# A Two-Helix Binder for a YCII-Related Domain

One phenylalanine on this target meets six side chains of the starting binder at once. It belongs to the YCII-related domain-containing protein from Eubacteriales, and the binder is a 74-residue miniprotein. Structures and binding effects alike are computed here, not measured, and could be wrong.

Target sequence: MKEYRKIFVICRKDGDIEHSDNYCKHGPMGEMEDAIGYGTLLDARKFLTSGDAQAYIDRELPAWGRPLHHPVEVFPWDMLFASPALTWFMLHADVKLPQHLLEPSSGRLLVWRR

Starting binder sequence: MKGETKEEREERLEKLEDYKEKLEAARYLKRKIEEKYFLGNGGKIPMSEDMRKVYDFVKILIAILEEDIKNLEQ

Predicted structure:
Amino acid sequence: MKEYRKIFVICRKDGDIEHSDNYCKHGPMGEMEDAIGYGTLLDARKFLTSGDAQAYIDRELPAWGRPLHHPVEVFPWDMLFASPALTWFMLHADVKLPQHLLEPSSGRLLVWRR
Amino acid sequence: MKGETKEEREERLEKLEDYKEKLEAARYLKRKIEEKYFLGNGGKIPMSEDMRKVYDFVKILIAILEEDIKNLEQ
């Protein structure tokens, strides 16, 4: 049985799925060697496999952060609708899509902080 | 696909139909964004940064869907 295409992102283990800034964009950059950059699901660094995401954790994140993050699978379609900007655009530009396309593919709730 | 069971074929065709519907929706969304910002308001209207991220991802999503559809039709 073939599964639908999934991609992977990196999420904080102690993050609340309802919070928007739980996803890793990058490890340390420039002078900030001990910092981890976070953002929304759409901002998240994207990986083709769980192994690629785990390798990023193991090699690019500072040692203190490695045990605090994990790969999370997402469907690309669901990532599109994680953006509040898209929601406002669709409302104001009168863009209508069938309701079943707006429902989460995995049955897990992907929500913004609102 | 050659060598697949009847059940595997039915699953593949259902998945293919779903992907085609999503691809059509993604293309529609892309056109609506382009109409708002590029063509429908007299040319180049600056997007917000957040909306540019959406637009860029929609293009990526279309490419992913096109590739997955192609692979499923093999």

The phenylalanine is target Phe89, on a helix. Binder helix 1 reaches it with Leu29, Lys32, Ile33, Lys36 and Tyr37, and helix 2 with Met51. Elsewhere, binder Phe57 and Leu61 cover target Pro76 and Trp77, while binder Lys53 and Asp68 form salt bridges with target Asp43 and Arg5. Each step alters the best design so far, and its substitutions are kept only if the result is predicted to be better.

## Y28K

Could Y28K, on binder helix 1, weaken the interaction with the target? Unlikely; binding is predicted to stay similar. Tyr28 packs on target Val95 and Leu97, in a loop. Lys28 gives up that packing but hydrogen-bonds to the backbone of target Lys96, and binder Ala25 now touches Leu97. The new polar contact may offset the lost aromatic one. The starting design stays the best so far.

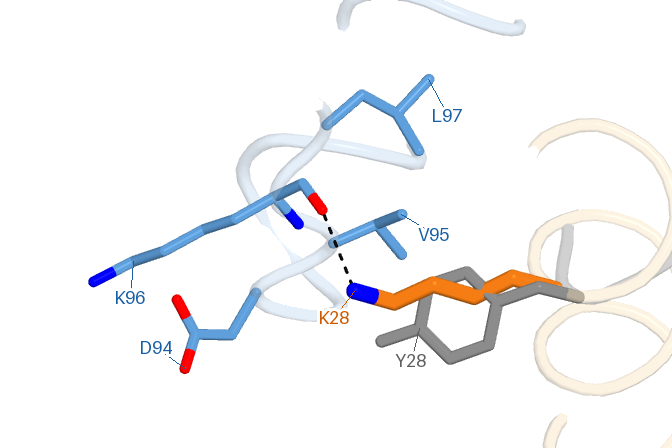
Y28K with target Asp94, Val95, Lys96 and Leu97 in blue, the old side chain in gray and the new one in orange. In every panel, a dashed line is a polar contact in that particular model; the text follows the consensus of the predictions, so the two can differ.

## Y28N, K53N and L61A

We would like to know whether the variant with Y28N, K53N and L61A should be considered a downgrade from the best design so far. Yes, a large one, by prediction. The original residues pack on target Val95 and Leu97 (Tyr28), pair with Asp43 (Lys53), and cover Pro76, Trp77 and Leu80 (Leu61). The model finds no reliable placement for the variant, so its new contacts cannot be read. All three side chains become smaller, which may cost contact, but the step cannot say which one matters. None is kept.

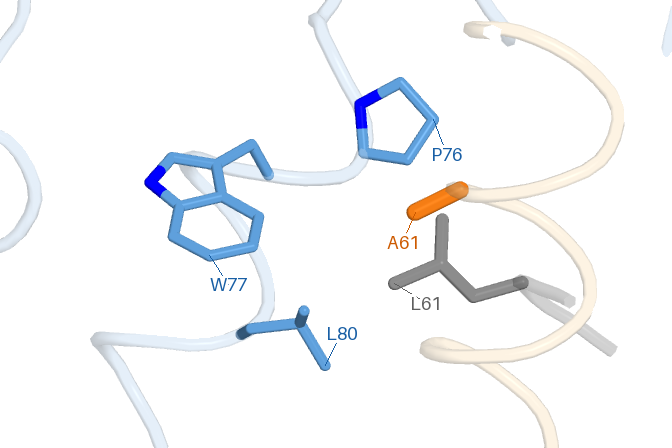
L61A, with target Pro76, Trp77 and Leu80.

## D18M

Is the D18M variant expected to keep, gain or lose binding to the target? It is likely to keep it. Asp18, on binder helix 1, only grazes target Tyr4, whereas Met18 packs against it. Methionine is longer and less polar, which suits an aromatic neighbor, yet the added contact brings no clear predicted benefit. Asp18 stays.

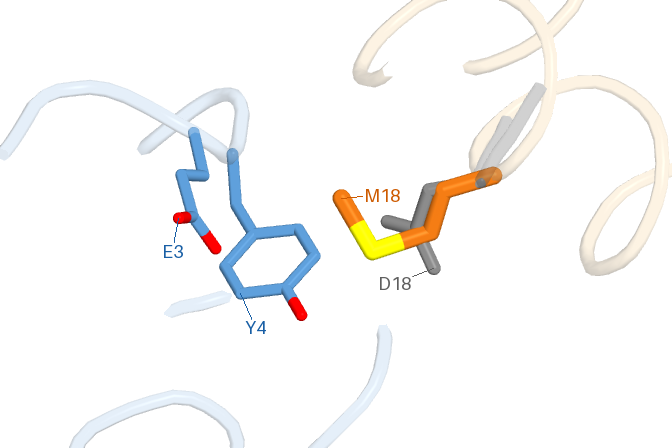
D18M, with target Glu3 and Tyr4.

## Y19W, E21F and L61F

Could Y19W, E21F and L61F together weaken the interaction with the target? Yes, by a wide margin, according to the prediction. In the best design so far, Tyr19 packs on target Tyr4, Glu21 hydrogen-bonds to His100 and also touches Leu101, and Leu61 covers Pro76, Trp77 and Leu80. The variant has no dependable modelled pose. Three larger aromatic rings may be hard to fit, and E21F also removes a charge, but the blame cannot be divided. All three are dropped.

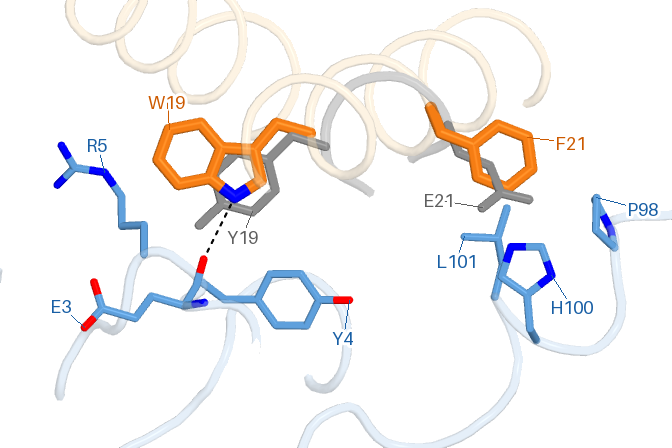
E21F and Y19W, with target Glu3, Tyr4, Arg5, Pro98, His100 and Leu101.

## K53H

Should the K53H variant be considered a downgrade from the best design so far? No, it is predicted to be essentially a lateral move. Lys53, on binder helix 2, forms a salt bridge with target Asp43; His53 hydrogen-bonds to the same residue. Binder Asp18 also gains a hydrogen bond to target Tyr4. A polar partner for Asp43 survives, which may be why little changes. Lys53 remains.

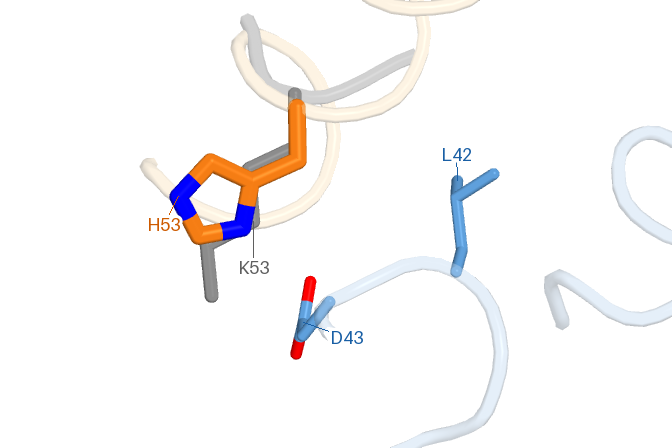
K53H, with target Leu42 and Asp43.

## K22I

We would be grateful to learn whether K22I, on binder helix 1, is expected to keep, gain or lose binding to the target. It is likely to keep it. Lys22 packs on target Trp77 and Leu101; Ile22 holds only Trp77. Around it, binder Glu14 gains a salt bridge with target Lys2, while Leu61 and Ile64 lose contacts with Leu80 and Pro76. These gains and losses may roughly cancel. Lys22 stays.

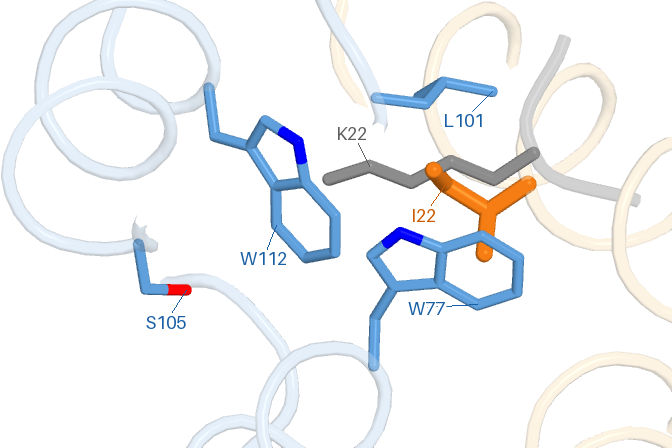
K22I, with target Trp77, Leu101, Ser105 and Trp112.

## K15N

Could K15N weaken the interaction with the target? Unlikely; it is expected to stay similar. Lys15, on binder helix 1, lightly touches target Lys2 and Glu3, in the loop at the target's start. Asn15 makes an equally light contact with Tyr4. One marginal contact replaces another, so a small effect is reasonable. Lys15 is retained.

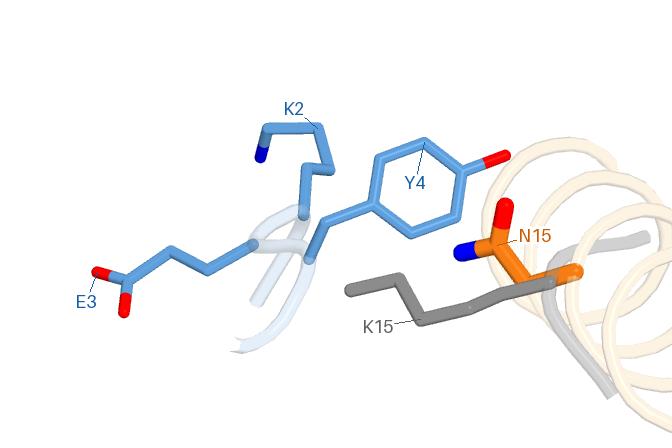
K15N, with target Lys2, Glu3 and Tyr4.

## K53F

Is the K53F variant a downgrade from the best design so far? Yes, a plain one, by prediction. The salt bridge between Lys53 and target Asp43 disappears, and Phe53 finds no lasting contact of its own. Binder Tyr19 also loses target Tyr4, and Phe57 loses Leu42. Phenylalanine cannot pair with an acid as lysine does, or hydrogen-bond to it as histidine does, which probably contributes. Lys53 stays.

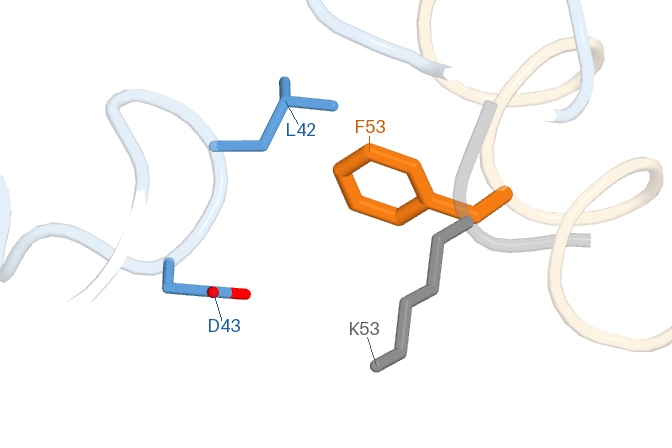
K53F, with target Leu42 and Asp43.

## E11W, A25L and K32Y

Is the variant with E11W, A25L and K32Y likely to keep, gain or lose binding to the target? It is likely to lose binding, and heavily. All three sit on binder helix 1. Beforehand, Glu11 has no steady contact, Ala25 only brushes target Trp77, Leu97 and Leu101, and Lys32 packs on Phe89 and Val95. No trustworthy pose emerges afterward. Every new side chain is bulkier than the old or more rigid, so crowding is possible, but no single substitution can be blamed. All are discarded.

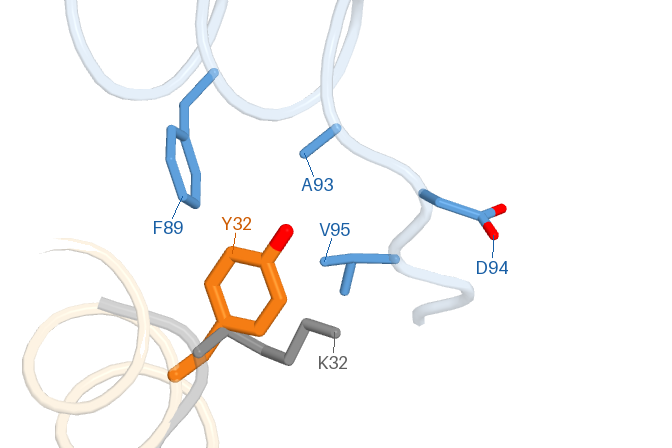
K32Y, with target Phe89, Ala93, Asp94 and Val95.

## K15L

Could K15L weaken the interaction with the target? Unlikely; it is predicted to strengthen it. Lys15 barely meets target Lys2 and Glu3, but Leu15 packs on both and on Tyr4. Binder Asp18 also gains packing and a hydrogen bond at Tyr4. A nonpolar side chain probably suits the ring of Tyr4 better than lysine or the small, polar asparagine. Leu15 is carried forward in the new best design so far.

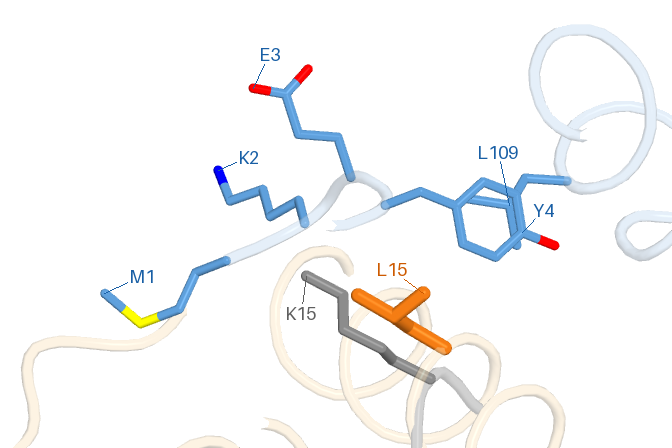
K15L, with target Met1, Lys2, Glu3, Tyr4 and Leu109.

## L65Y

We would like to know whether L65Y, on binder helix 2, should be considered a downgrade from the best design so far. No, it is predicted to be a lateral move. Leu65 has no steady contact, while Tyr65 packs on target Trp77, as does binder Ala25. In exchange, binder Asp18 loses its hydrogen bond to Tyr4, and Asp68 loses packing on Arg5. The added aromatic contact may simply be offset by these losses. Leu65 stays.

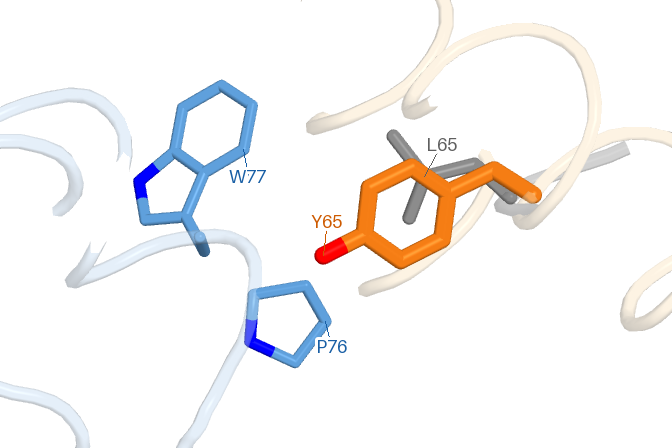
L65Y, with target Pro76 and Trp77.

## K22M

Is the K22M variant expected to keep, gain or lose binding to the target? It is likely to lose much of it. Lys22 packs on target Trp77 and Leu101, with its charge near that of Arg108. Met22 packs on Pro76 and Trp77 instead, and the whole binder shifts. Asp18 gains a salt bridge with target Lys2, while Ile64 loses Pro76. The contacts do not explain so large a predicted drop, especially as isoleucine is tolerated here. Lys22 stays.

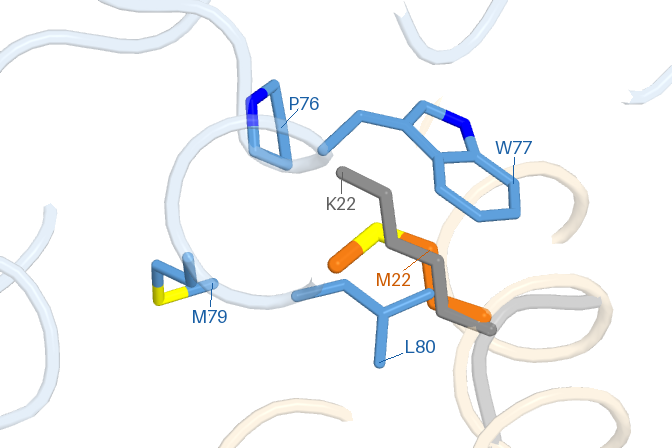
K22M, with the old binder laid onto the new pose and target Pro76, Trp77, Met79 and Leu80 drawn.

## M1P, K2P and K22W

Could M1P, K2P and K22W together weaken the interaction with the target? Unlikely; the variant is predicted to bind better. Binder residues 1 and 2 lie in a loop with no steady target contact, before or after. Trp22 keeps target Trp77 and Leu101 and adds Tyr4 and Phe75. Binder Asp18 gains salt bridges with target Lys2 and Arg113, though Glu21 loses packing on His100 and Leu101. The broad aromatic ring may help, but the prolines came with it, so the credit is unsettled. All three are carried forward.

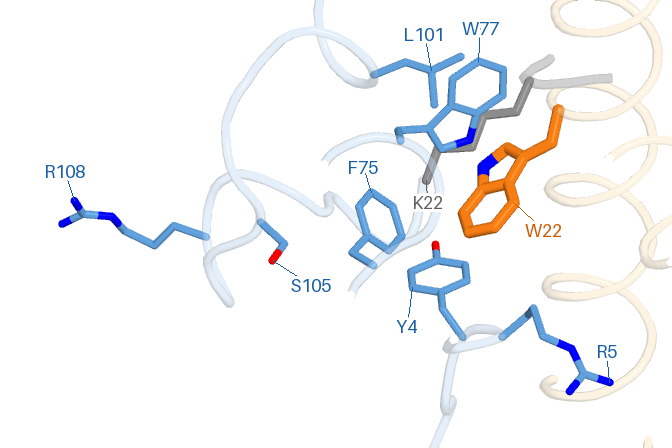
K22W, with target Tyr4, Arg5, Phe75, Trp77, Leu101, Ser105 and Arg108.

## E11V

Should the E11V variant be considered a downgrade from the best design so far? No, it is essentially a lateral move in the prediction. Glu11 packs on target Met1 and hydrogen-bonds to its backbone; Val11 packs on Lys2 instead. Valine's side chain cannot hydrogen-bond, and the salt bridges from binder Asp18 and Glu21 to target Arg113 also vanish. With so little predicted change, these contacts may each contribute modestly. Glu11 stays.

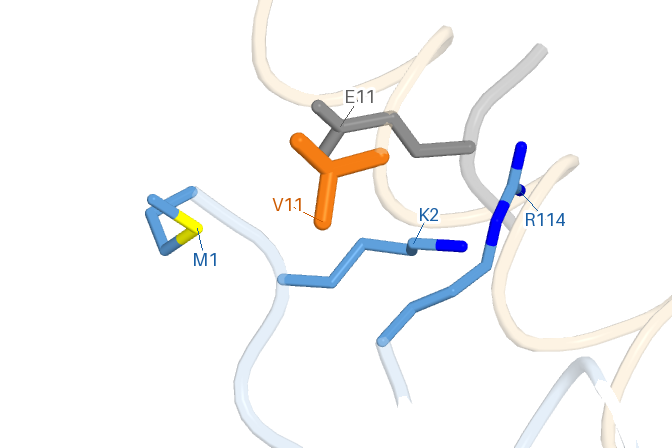
E11V, with target Met1, Lys2 and Arg114.

## Y19Q, E21Q and V58F

Is the variant with Y19Q, E21Q and V58F likely to keep, gain or lose binding to the target? It is likely to lose binding, by a large margin. The binder shifts. Gln19 leaves target Tyr4 and Arg5 for Leu109 and Leu110, and Gln21 barely touches His100. Phe58 keeps Leu80 and adds Trp77 and Leu86. Neutral glutamine cannot replace Glu21's salt bridge with Arg113, but the three effects are not separable. None is kept.

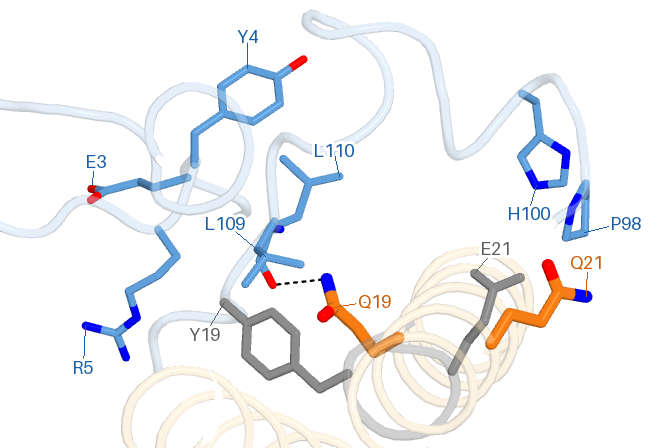
Y19Q and E21Q, with target Glu3, Tyr4, Arg5, Pro98, His100, Leu109 and Leu110.

## A26S

Could A26S, on binder helix 1, weaken the interaction with the target? Yes, strongly, if the prediction holds. Yet residue 26 only skims target Trp77, as alanine or as serine. Binder Asp18 and Glu21 lose their salt bridges with Arg113, and Tyr19 loses packing on Arg5. E11V loses the same two salt bridges with little predicted effect, so the contacts leave this result largely unexplained. Ala26 stays.

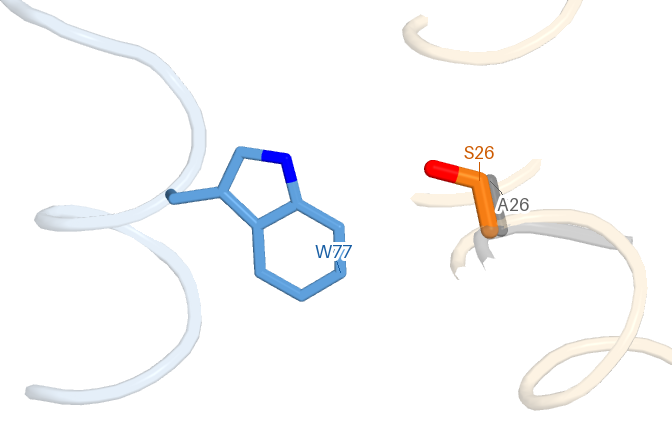
A26S, with target Trp77.

## F57W

Is F57W, on binder helix 2, a downgrade from the best design so far? Yes, a plain one, by prediction. Phe57 packs on target Ile7, Leu42, Lys46, Pro76, Met79 and Leu80. Trp57 keeps all but Leu42 and adds a hydrogen bond to the backbone of Pro76. Binder Val54 also loses Leu42, and the salt bridges to Arg113 disappear. Tryptophan's extra bulk may fit this crowded spot less well. Phe57 stays.

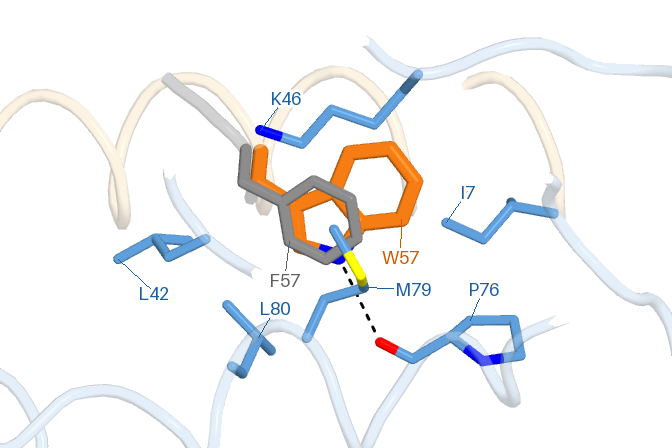
F57W, with target Ile7, Leu42, Lys46, Pro76, Met79 and Leu80.

## Y28E

Is the Y28E variant expected to keep, gain or lose binding to the target? It is likely to lose some. Tyr28 packs on target Val95 and Leu97, but Glu28 holds no steady contact. Binder Glu21 also loses its links to His100 and Arg113. A charged acid is a poor match for those nonpolar residues, and unlike Lys28 it finds no replacement hydrogen bond, which may explain the decline. Tyr28 stays.

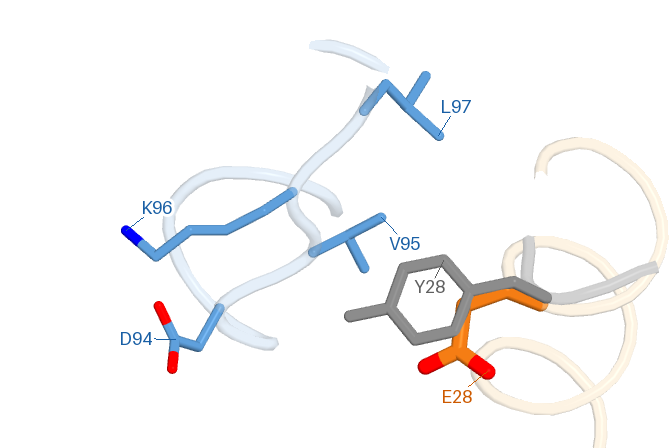
Y28E, with target Asp94, Val95, Lys96 and Leu97.

## W22Q

Could W22Q weaken the interaction with the target? Unlikely; binding is predicted to stay similar. Trp22 packs on target Tyr4, Phe75, Trp77 and Leu101. Gln22 keeps Tyr4 and Trp77, and hydrogen-bonds to Trp77 and to the backbone of Glu3 and Arg5. Polar contacts may make up for the smaller packing surface. Tryptophan therefore looks replaceable here. Trp22 stays.

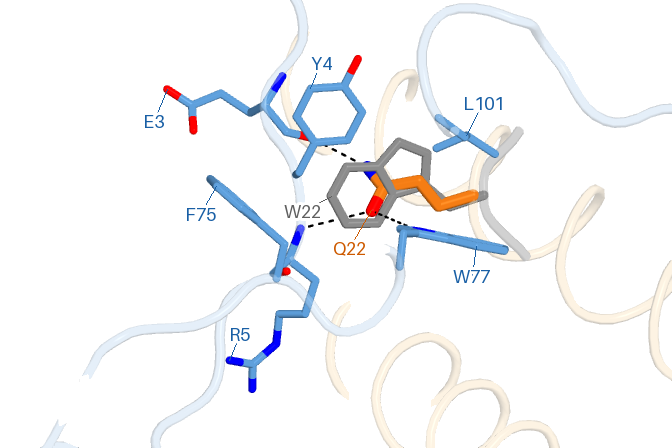
W22Q, with target Glu3, Tyr4, Arg5, Phe75, Trp77 and Leu101.

## The Best Design

The best design overall is the one carrying K15L, M1P, K2P and K22W, predicted to bind far better than the starting design.

Final binder sequence: PPGETKEEREERLELLEDYKEWLEAARYLKRKIEEKYFLGNGGKIPMSEDMRKVYDFVKILIAILEEDIKNLEQ

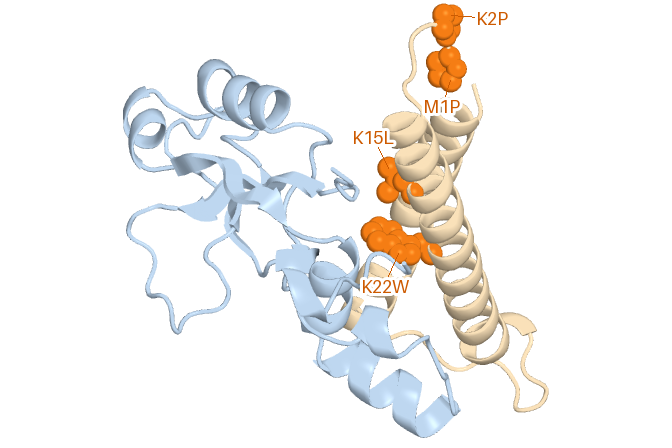
The whole final complex, with the target in pale blue, the binder in pale orange and the side chains that differ from the start as orange spheres.

## What This Target Wants from a Binder

The predictions favor a nonpolar side chain at binder position 15, where leucine packs on the target's opening loop and lysine or asparagine scarcely touches it. Position 53 favors a partner for target Asp43: lysine or histidine serves, phenylalanine does not. At position 28, tyrosine or lysine is suitable, but glutamate is best avoided beside Val95 and Leu97.

Position 57 favors phenylalanine over the bulkier tryptophan. Position 22 is harder to read: lysine, isoleucine, tryptophan and glutamine all appear workable in their own settings, methionine does not, and tryptophan's gain arrived with two prolines. Position 26 favors alanine over serine, for reasons the contacts do not show.

Tyr19, Glu21, Lys32, Val58 and Leu61 all touch the target, but they changed only in groups that were predicted to fail, so keeping them is prudent rather than proven. The same caution covers the untested residues around target Phe89: Ile33, Lys36, Tyr37 and Met51. Above all, a new contact does not guarantee a gain, as D18M and L65Y suggest.